We start with a nanobody of 122 residues that has no clear place to sit: modelling finds no reliable pose for it on its target, a DUF6970 domain-containing protein from Flavobacteriaceae.

Here is the target, which may be one domain of the full protein: MKTFLMFFSVIFLTSCPANTAFIESDCNVEVPIEDLAWLKEIKTSFEQSTSVSKKKIIQYDYKNETVFLINSCDDCSDNLVTVYNCDKEVICEFGGIAGLNTCSDFEKEAINEKILWEN

And here is the starting binder: AVQLQASGGGFVQPGGSLRLSCAASGFPVSSRSMGWFRQAPGKEREFVSYILANSDNTYYEDSVKGRFTISRDNSKNTVYLQMNSLRAEDTATYYCAARSRDPSDPDDDFYWGQGTQVTVSS

Predicted complex (target, then binder):
Amino acid sequence: MKTFLMFFSVIFLTSCPANTAFIESDCNVEVPIEDLAWLKEIKTSFEQSTSVSKKKIIQYDYKNETVFLINSCDDCSDNLVTVYNCDKEVICEFGGIAGLNTCSDFEKEAINEKILWEN
Amino acid sequence: AVQLQASGGGFVQPGGSLRLSCAASGFPVSSRSMGWFRQAPGKEREFVSYILANSDNTYYEDSVKGRFTISRDNSKNTVYLQMNSLRAEDTATYYCAARSRDPSDPDDDFYWGQGTQVTVSS
Repeated sequence: MKTFLMFFSVIFLTSCPANTAFIESDCNVEVPIEDLAWLKEIKTSFEQSTSVSKKKIIQYDYKNETVFLINSCDDCSDNLVTVYNCDKEVICEFGGIAGLNTCSDFEKEAINEKILWEN
Repeated sequence: AVQLQASGGGFVQPGGSLRLSCAASGFPVSSRSMGWFRQAPGKEREFVSYILANSDNTYYEDSVKGRFTISRDNSKNTVYLQMNSLRAEDTATYYCAARSRDPSDPDDDFYWGQGTQVTVSS
């Protein structure tokens, strides 16, 4: 038995049901790390990287929108972190060798942390 | 090749003004986040001002807010820092920087220009 057949294929048919207008979180998609093409591309790049650095992709709610924190070297001394909104617009950048910080309130105001991917 | 040339530094009295220019080649200044950083002797380089790619969103270190203004002129491929109400503690070498094209690469944060010296002294 058997079953490796199956499955789960067609779940994409709900691409625009009448009730999706009320899904205000998660960028109005079911699984952002898979359903946002630009975010999936970053995950794939991290999976294919030959670097041994510790990488994370983390979702938060910040200032009433869904955002994604991209951390390409959590174990680097001069780690530079970029936070994007649903459309891949930069919301925050912080860290790096010169101590850049464009969102001094992020640690206090970002809530609902979800680790979407880490190695 | 990517190059950044900062200029416009000099000597100025407290309360004076200077405008720094960062002329870029190898990329359009609108396509990357860009910023100004400064380093005083014996100190680490610190953030001063930043302007995001694809927008006019700007950011400033607290001690320069209201005195410094970063701007971008796409027709001249240049980023500026207008510095007003200068103080002795603003004395430093000022560097222009451009965010690298691939922020997922941990070893490639910024491209740095050569510095321009700003000295605020009576």

Every structure and binding outcome here is computed, not measured. Residues are numbered sequentially along each chain, not by an antibody scheme. Each variant is made from the best design so far, the working design, and compared with it.

We begin with Y50G/D109R, which removes an aromatic side chain from the binder's CDR2 and reverses a charge in CDR3. Without a pose, we cannot say what Tyr50 or Asp109 touches. Introducing this pair lowers the predicted affinity. The variant is no easier to place, so we have no contacts to explain why.

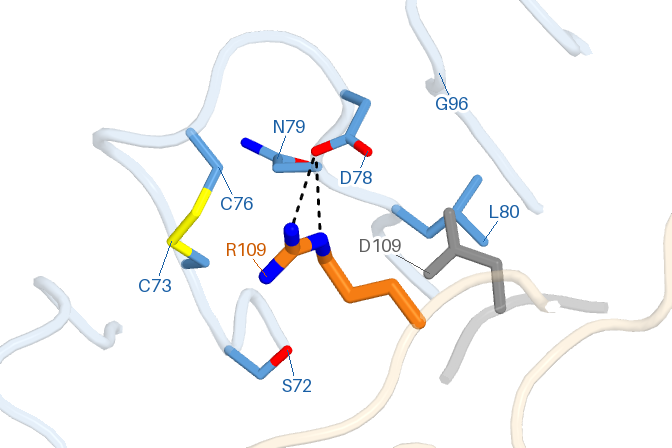
D109R is shown with the old side chain in gray, the new one in orange, and target residues, including Asp78, Asn79 and Leu80, in blue. Dashes in these pictures mark polar contacts in a single prediction; the description keeps to bonds found in a majority of the models.

R99Y/S104H/D105H puts three rings into CDR3, replacing two charged residues and a serine whose partners are unknown. For binding to the target, this is predicted to be harmful. No dependable pose emerges, and we cannot divide the blame among the changes.

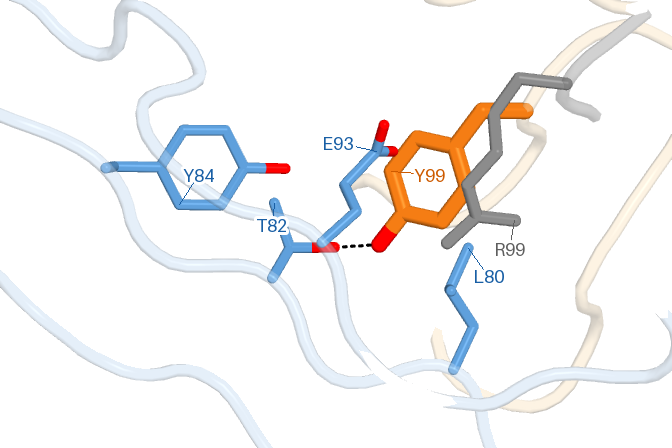
R99Y is shown with target residues Leu80, Thr82, Tyr84 and Glu93.

S33Y/D105Y/D109Y places one tyrosine in CDR1 and two in CDR3, again at positions with no known contacts. These changes are expected to lower affinity. Tyrosine is common in antibody interfaces, but adding it here leaves the binder unsettled.

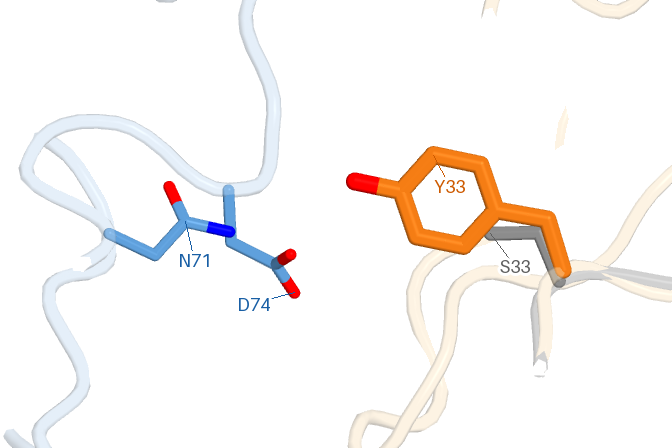
S33Y is shown near target Asn71 and Asp74, with the old binder laid onto the new pose.

S33N/L52Y/S104T enlarges one side chain in each CDR, none with an established partner. Introducing the three lowers the computed affinity. The placement stays uncertain and offers no structural explanation.

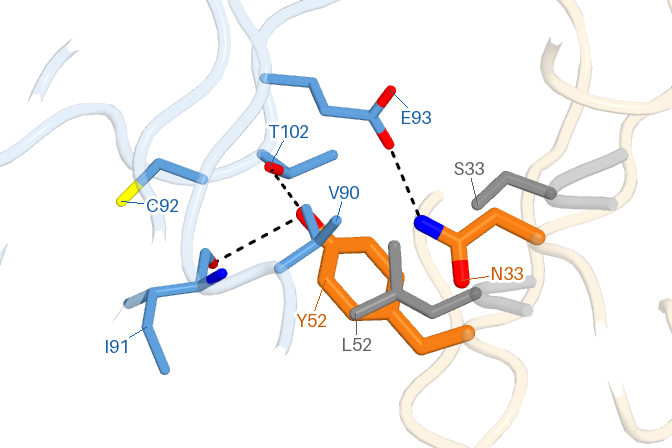
L52Y and S33N are shown with target residues Val90 through Glu93 and Thr102.

Y59V/R99G/S104F trims Tyr59 in CDR2, while in CDR3 it strips the side chain from Arg99 and swaps Ser104 for phenylalanine. We still cannot assign contacts to the old residues. For binding, the combination is modelled as harmful. It too lacks a convincing pose, and the starting sequence remains our working design.

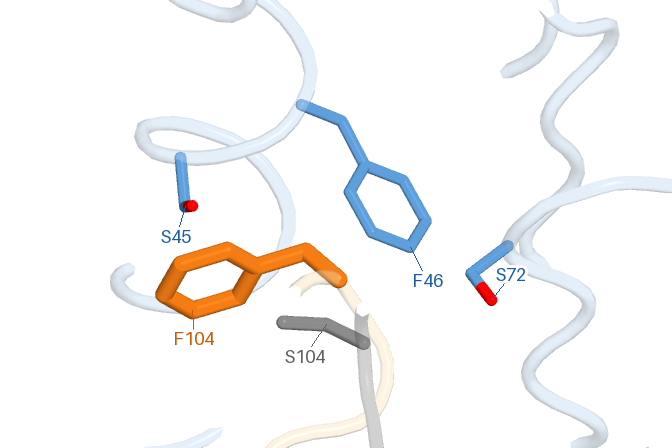
S104F is shown with target residues Ser45, Phe46 and Ser72.

Now take S104T alone, which adds one methyl group to that CDR3 serine of unknown contacts. This change is expected to raise affinity, and it gives us a new working design.

We also get a pose to read. The binder's Thr104 rests against Ile42, Ser45 and Phe46 on a target helix. The methyl group plausibly suits this partly hydrophobic patch, where the phenylalanine we just saw may be too large. Notice that S104T also appears in the unsuccessful S33N/L52Y/S104T, so companion changes can hide a useful one.

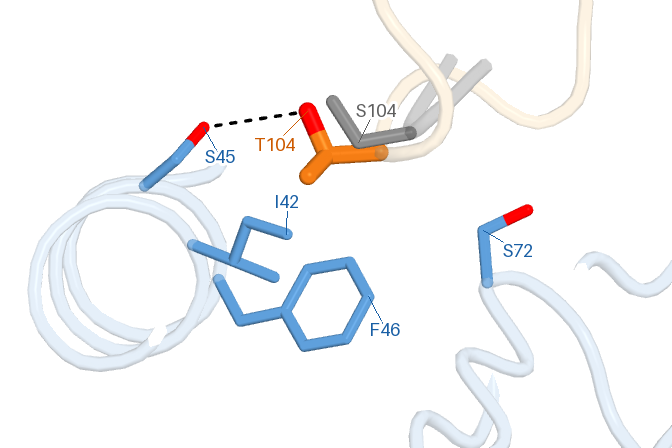
S104T is shown with target residues Ile42, Ser45, Phe46 and Ser72.

R99S/P106G/D109T alters three CDR3 contacts. The binder's Arg99 lies against target Leu80 and Glu93, forming a salt bridge with that glutamate and a hydrogen bond to Thr82. Its Pro106 touches target Ser72, and its Asp109 touches Leu80. Introducing these changes keeps the predicted affinity about the same, and we do not adopt them.

All three new residues only graze the target, and the pose shifts. In the binder's framework, Phe37 moves from target Ala98 to Ile97, Arg45 also reaches Ile97, and Phe47 meets Gly99, while Thr104 in CDR3 loses target Phe46. The framework's gains may offset what the loop gives up.

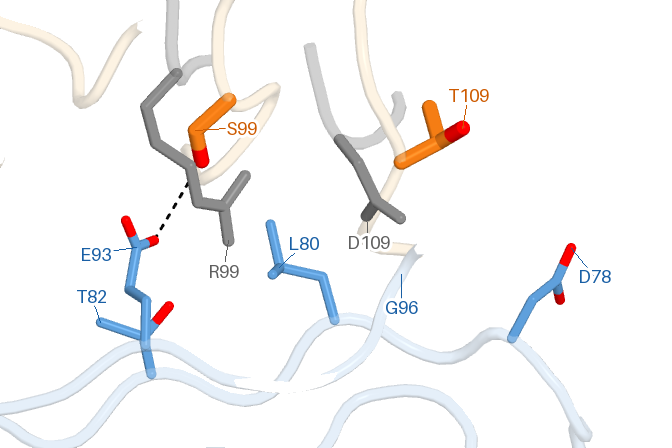
R99S and D109T are shown with target residues Asp78, Leu80, Thr82 and Glu93.

S33Y/Y59I/F110M reaches into all three CDRs. In the working design, Ser33 hydrogen-bonds to target Glu93, Tyr59 leans on target Thr102, and Phe110 lies against target Leu80. For binding, this set is predicted to be very harmful. The binder no longer has a reliable pose. Tyrosine may be too bulky for the serine's place, and two aromatic contacts are replaced as well, but we cannot separate these effects.

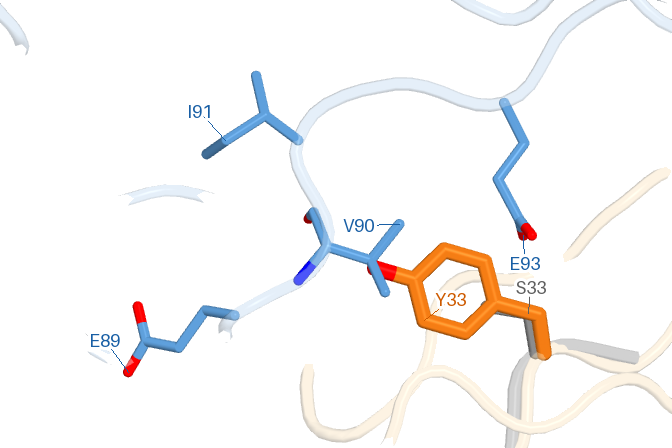
S33Y is shown near target Glu89, Val90, Ile91 and Glu93, with the variant laid onto the earlier design's pose.

D109V/F110I puts branched hydrophobic side chains at two adjacent CDR3 positions, both of which touch target Leu80. The pair is expected to lower affinity sharply. Again the pose becomes uncertain, so simply offering aliphatic groups to a leucine is not enough. This variant and the previous one both replace Phe110, which suggests that its ring matters, although neither tests that alone.

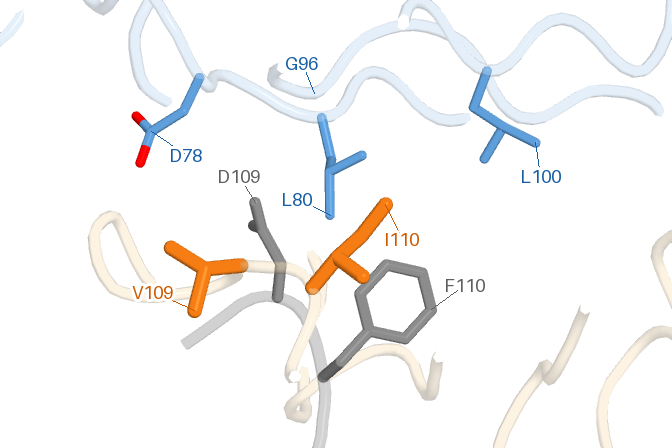
D109V and F110I are shown with target residues Asp78, Leu80, Gly96 and Leu100.

P103V/D109N also stays within CDR3, where Pro103 contacts target Tyr84 and Asp109 contacts target Leu80. Introducing this pair greatly raises the predicted affinity, and both changes join S104T in the working design.

Val103 keeps the Tyr84 contact and adds target Ile70, while Asn109 stays on Leu80. The framework adjusts too: Phe37 trades target Ala98 for Ile97, Trp112 joins it there, and Phe47 gains target Gly99. Valine may fill the hydrophobic surface of the strands better, and asparagine keeps the aspartate's shape while removing a negative charge near target Asp78. Either change, or both, could be responsible.

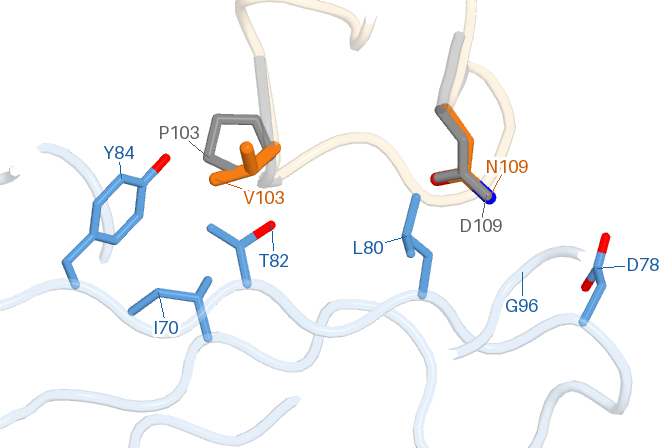
P103V and D109N are shown with target residues including Ile70, Asp78, Leu80 and Tyr84.

P28T/S30N/D107I changes two residues in CDR1 and one in CDR3, none in steady contact with the target. For binding, the computed effect is strongly harmful. The new residues make no lasting contact either, yet the binder's Phe37 slips from target Ile97 back to Ala98, and its Phe47 loses Gly99. The effect is probably indirect, perhaps through loop shape.

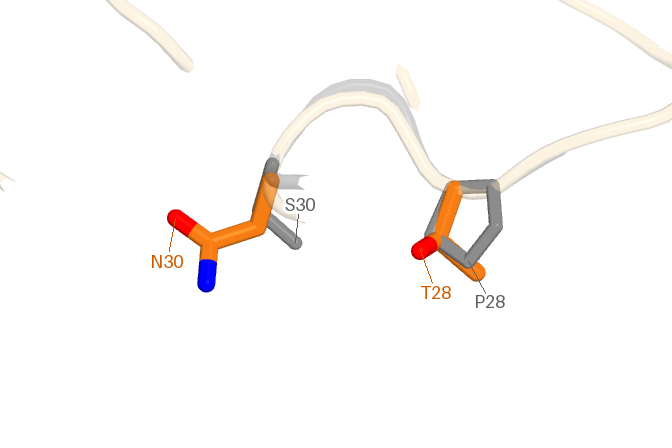
P28T and S30N are shown, with no target residue close enough to draw.

P28T/S100N pairs the same CDR1 change with one at Ser100 in CDR3; neither old residue holds on to the target. The pair is expected to leave affinity about intact, so the working design stays. Thr28 and Asn100 also lack steady contacts. Elsewhere, the binder's Pro106 reaches target Ser53, its Asn109 hydrogen-bonds to the backbone of Asp78, and its Phe110 meets target Leu100. Extra contacts, then, need not mean stronger predicted binding.

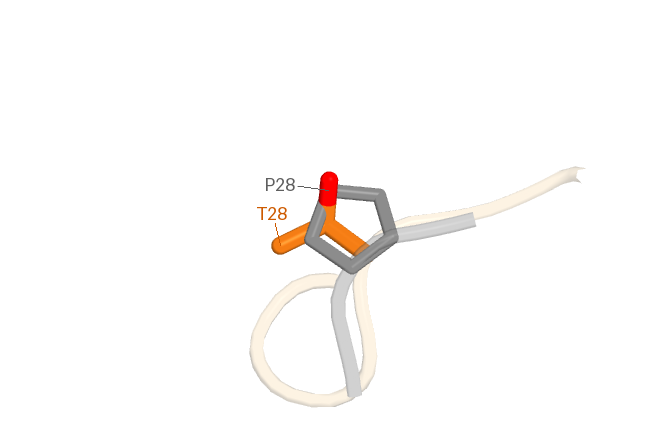
P28T is shown, with no target residue within drawing range.

P28T/S100N/D108N repeats that pair and also neutralizes Asp108, another CDR3 residue without a consistent target partner. Introducing all three raises the predicted affinity, and we carry them forward. Comparison with the previous variant points to D108N, at least alongside the other two. None of the new residues steadily touches the target, so contacts do not explain the gain. One possibility is that a less negative loop suits a site bearing the target's Asp78 and Glu93.

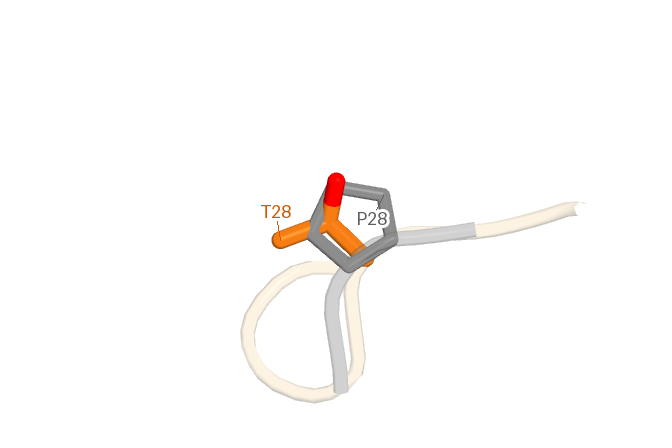
P28T is shown in this variant, with no target residue near enough to include.

R99Q replaces the CDR3 arginine with a shorter, neutral amide. Recall that Arg99 contacts target Leu80, hydrogen-bonds to Thr82 and pairs its charge with Glu93. For binding, this single change is predicted to be severely harmful. No trustworthy pose remains, and the lost salt bridge is a likely contributor. But serine here is tolerated in R99S/P106G/D109T, on an earlier design with a shifted pose, so the need for arginine seems to depend on the rest of the loop.

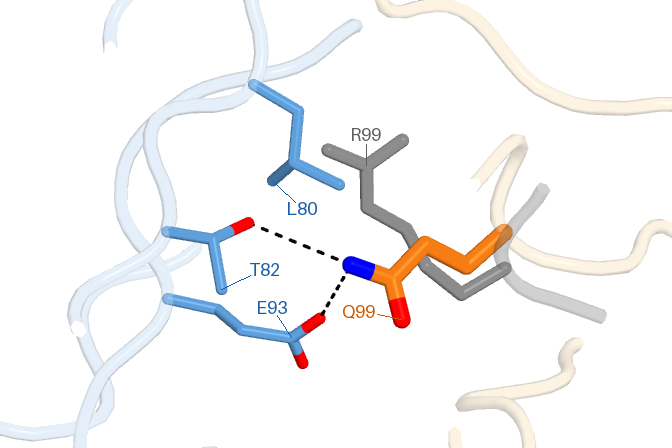
R99Q is shown with target residues Leu80, Thr82 and Glu93.

L52E/N109M changes Leu52 in CDR2, which rests on target Thr102, and Asn109, which in the working design touches target Leu80 and hydrogen-bonds to the backbone of Asp78. These changes are expected to lower affinity greatly, and we leave them behind.

Glu52 brings a negative charge close to target Glu93, and Met109 touches Asp78 without the hydrogen bond. The binder's Thr104 gains a hydrogen bond to target Ser45, but its framework loses the contacts with Ile97 and Gly99, with Phe37 returning to Ala98. Charge repulsion and the lost backbone bond may both contribute.

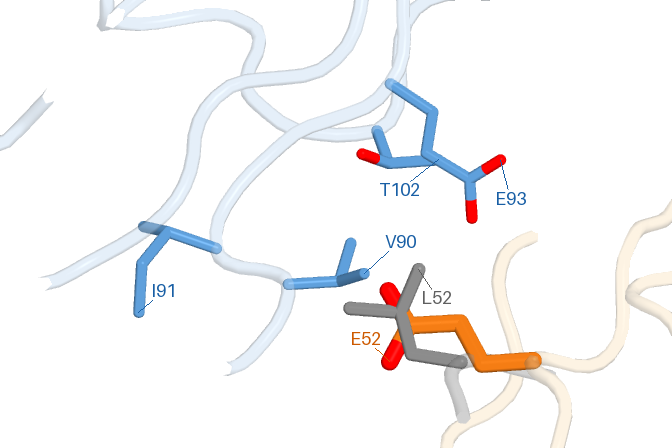
L52E is shown with target residues Val90, Ile91, Glu93 and Thr102.

The best design overall therefore carries P28T/S100N/P103V/S104T/D108N/D109N. It has a confidently modelled interface and is predicted to bind far better than the start.

Here is its sequence: AVQLQASGGGFVQPGGSLRLSCAASGFTVSSRSMGWFRQAPGKEREFVSYILANSDNTYYEDSVKGRFTISRDNSKNTVYLQMNSLRAEDTATYYCAARNRDVTDPDNNFYWGQGTQVTVSS

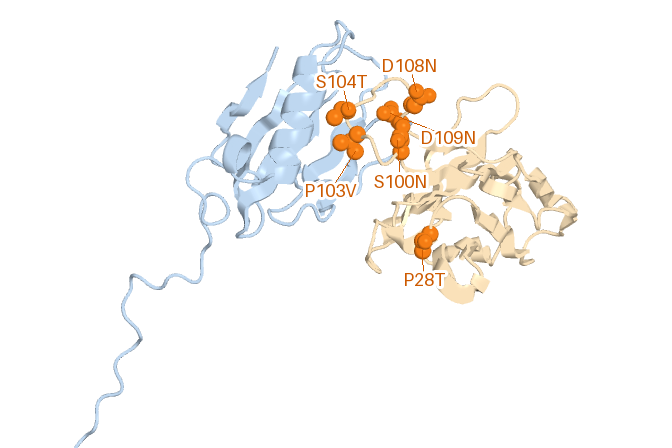
The whole final complex is shown with the target in pale blue, the binder in pale orange, and side chains that differ from the start as orange spheres.

So what does this target want? In CDR3, the predictions favor compact, branched side chains: threonine at 104 against the target's helix, and valine at 103 against its Ile70 and Tyr84. They favor arginine at 99 facing target Glu93 and Thr82, and neutral, polar Asn109 beside aromatic Phe110 over target Leu80, with Pro106 resting on target Ser72 and Cys73. Off the interface, they prefer asparagine to aspartate at 108.

Outside CDR3, the favored design offers hydroxyl groups from Ser33 and Tyr50 to target Glu93, and covers target Thr102 with Tyr50, Leu52 and Tyr59. Its framework aromatics, Phe37, Phe47 and Trp112, hold the target loop from Ile97 to Leu100.

The predictions argue against glutamine at binder position 99. More tentatively, because these changes come in groups, they argue against bulk at 33, negative charge at 52, losing the ring at 110, and loop changes that draw the framework away from the target's Ile97 and Gly99.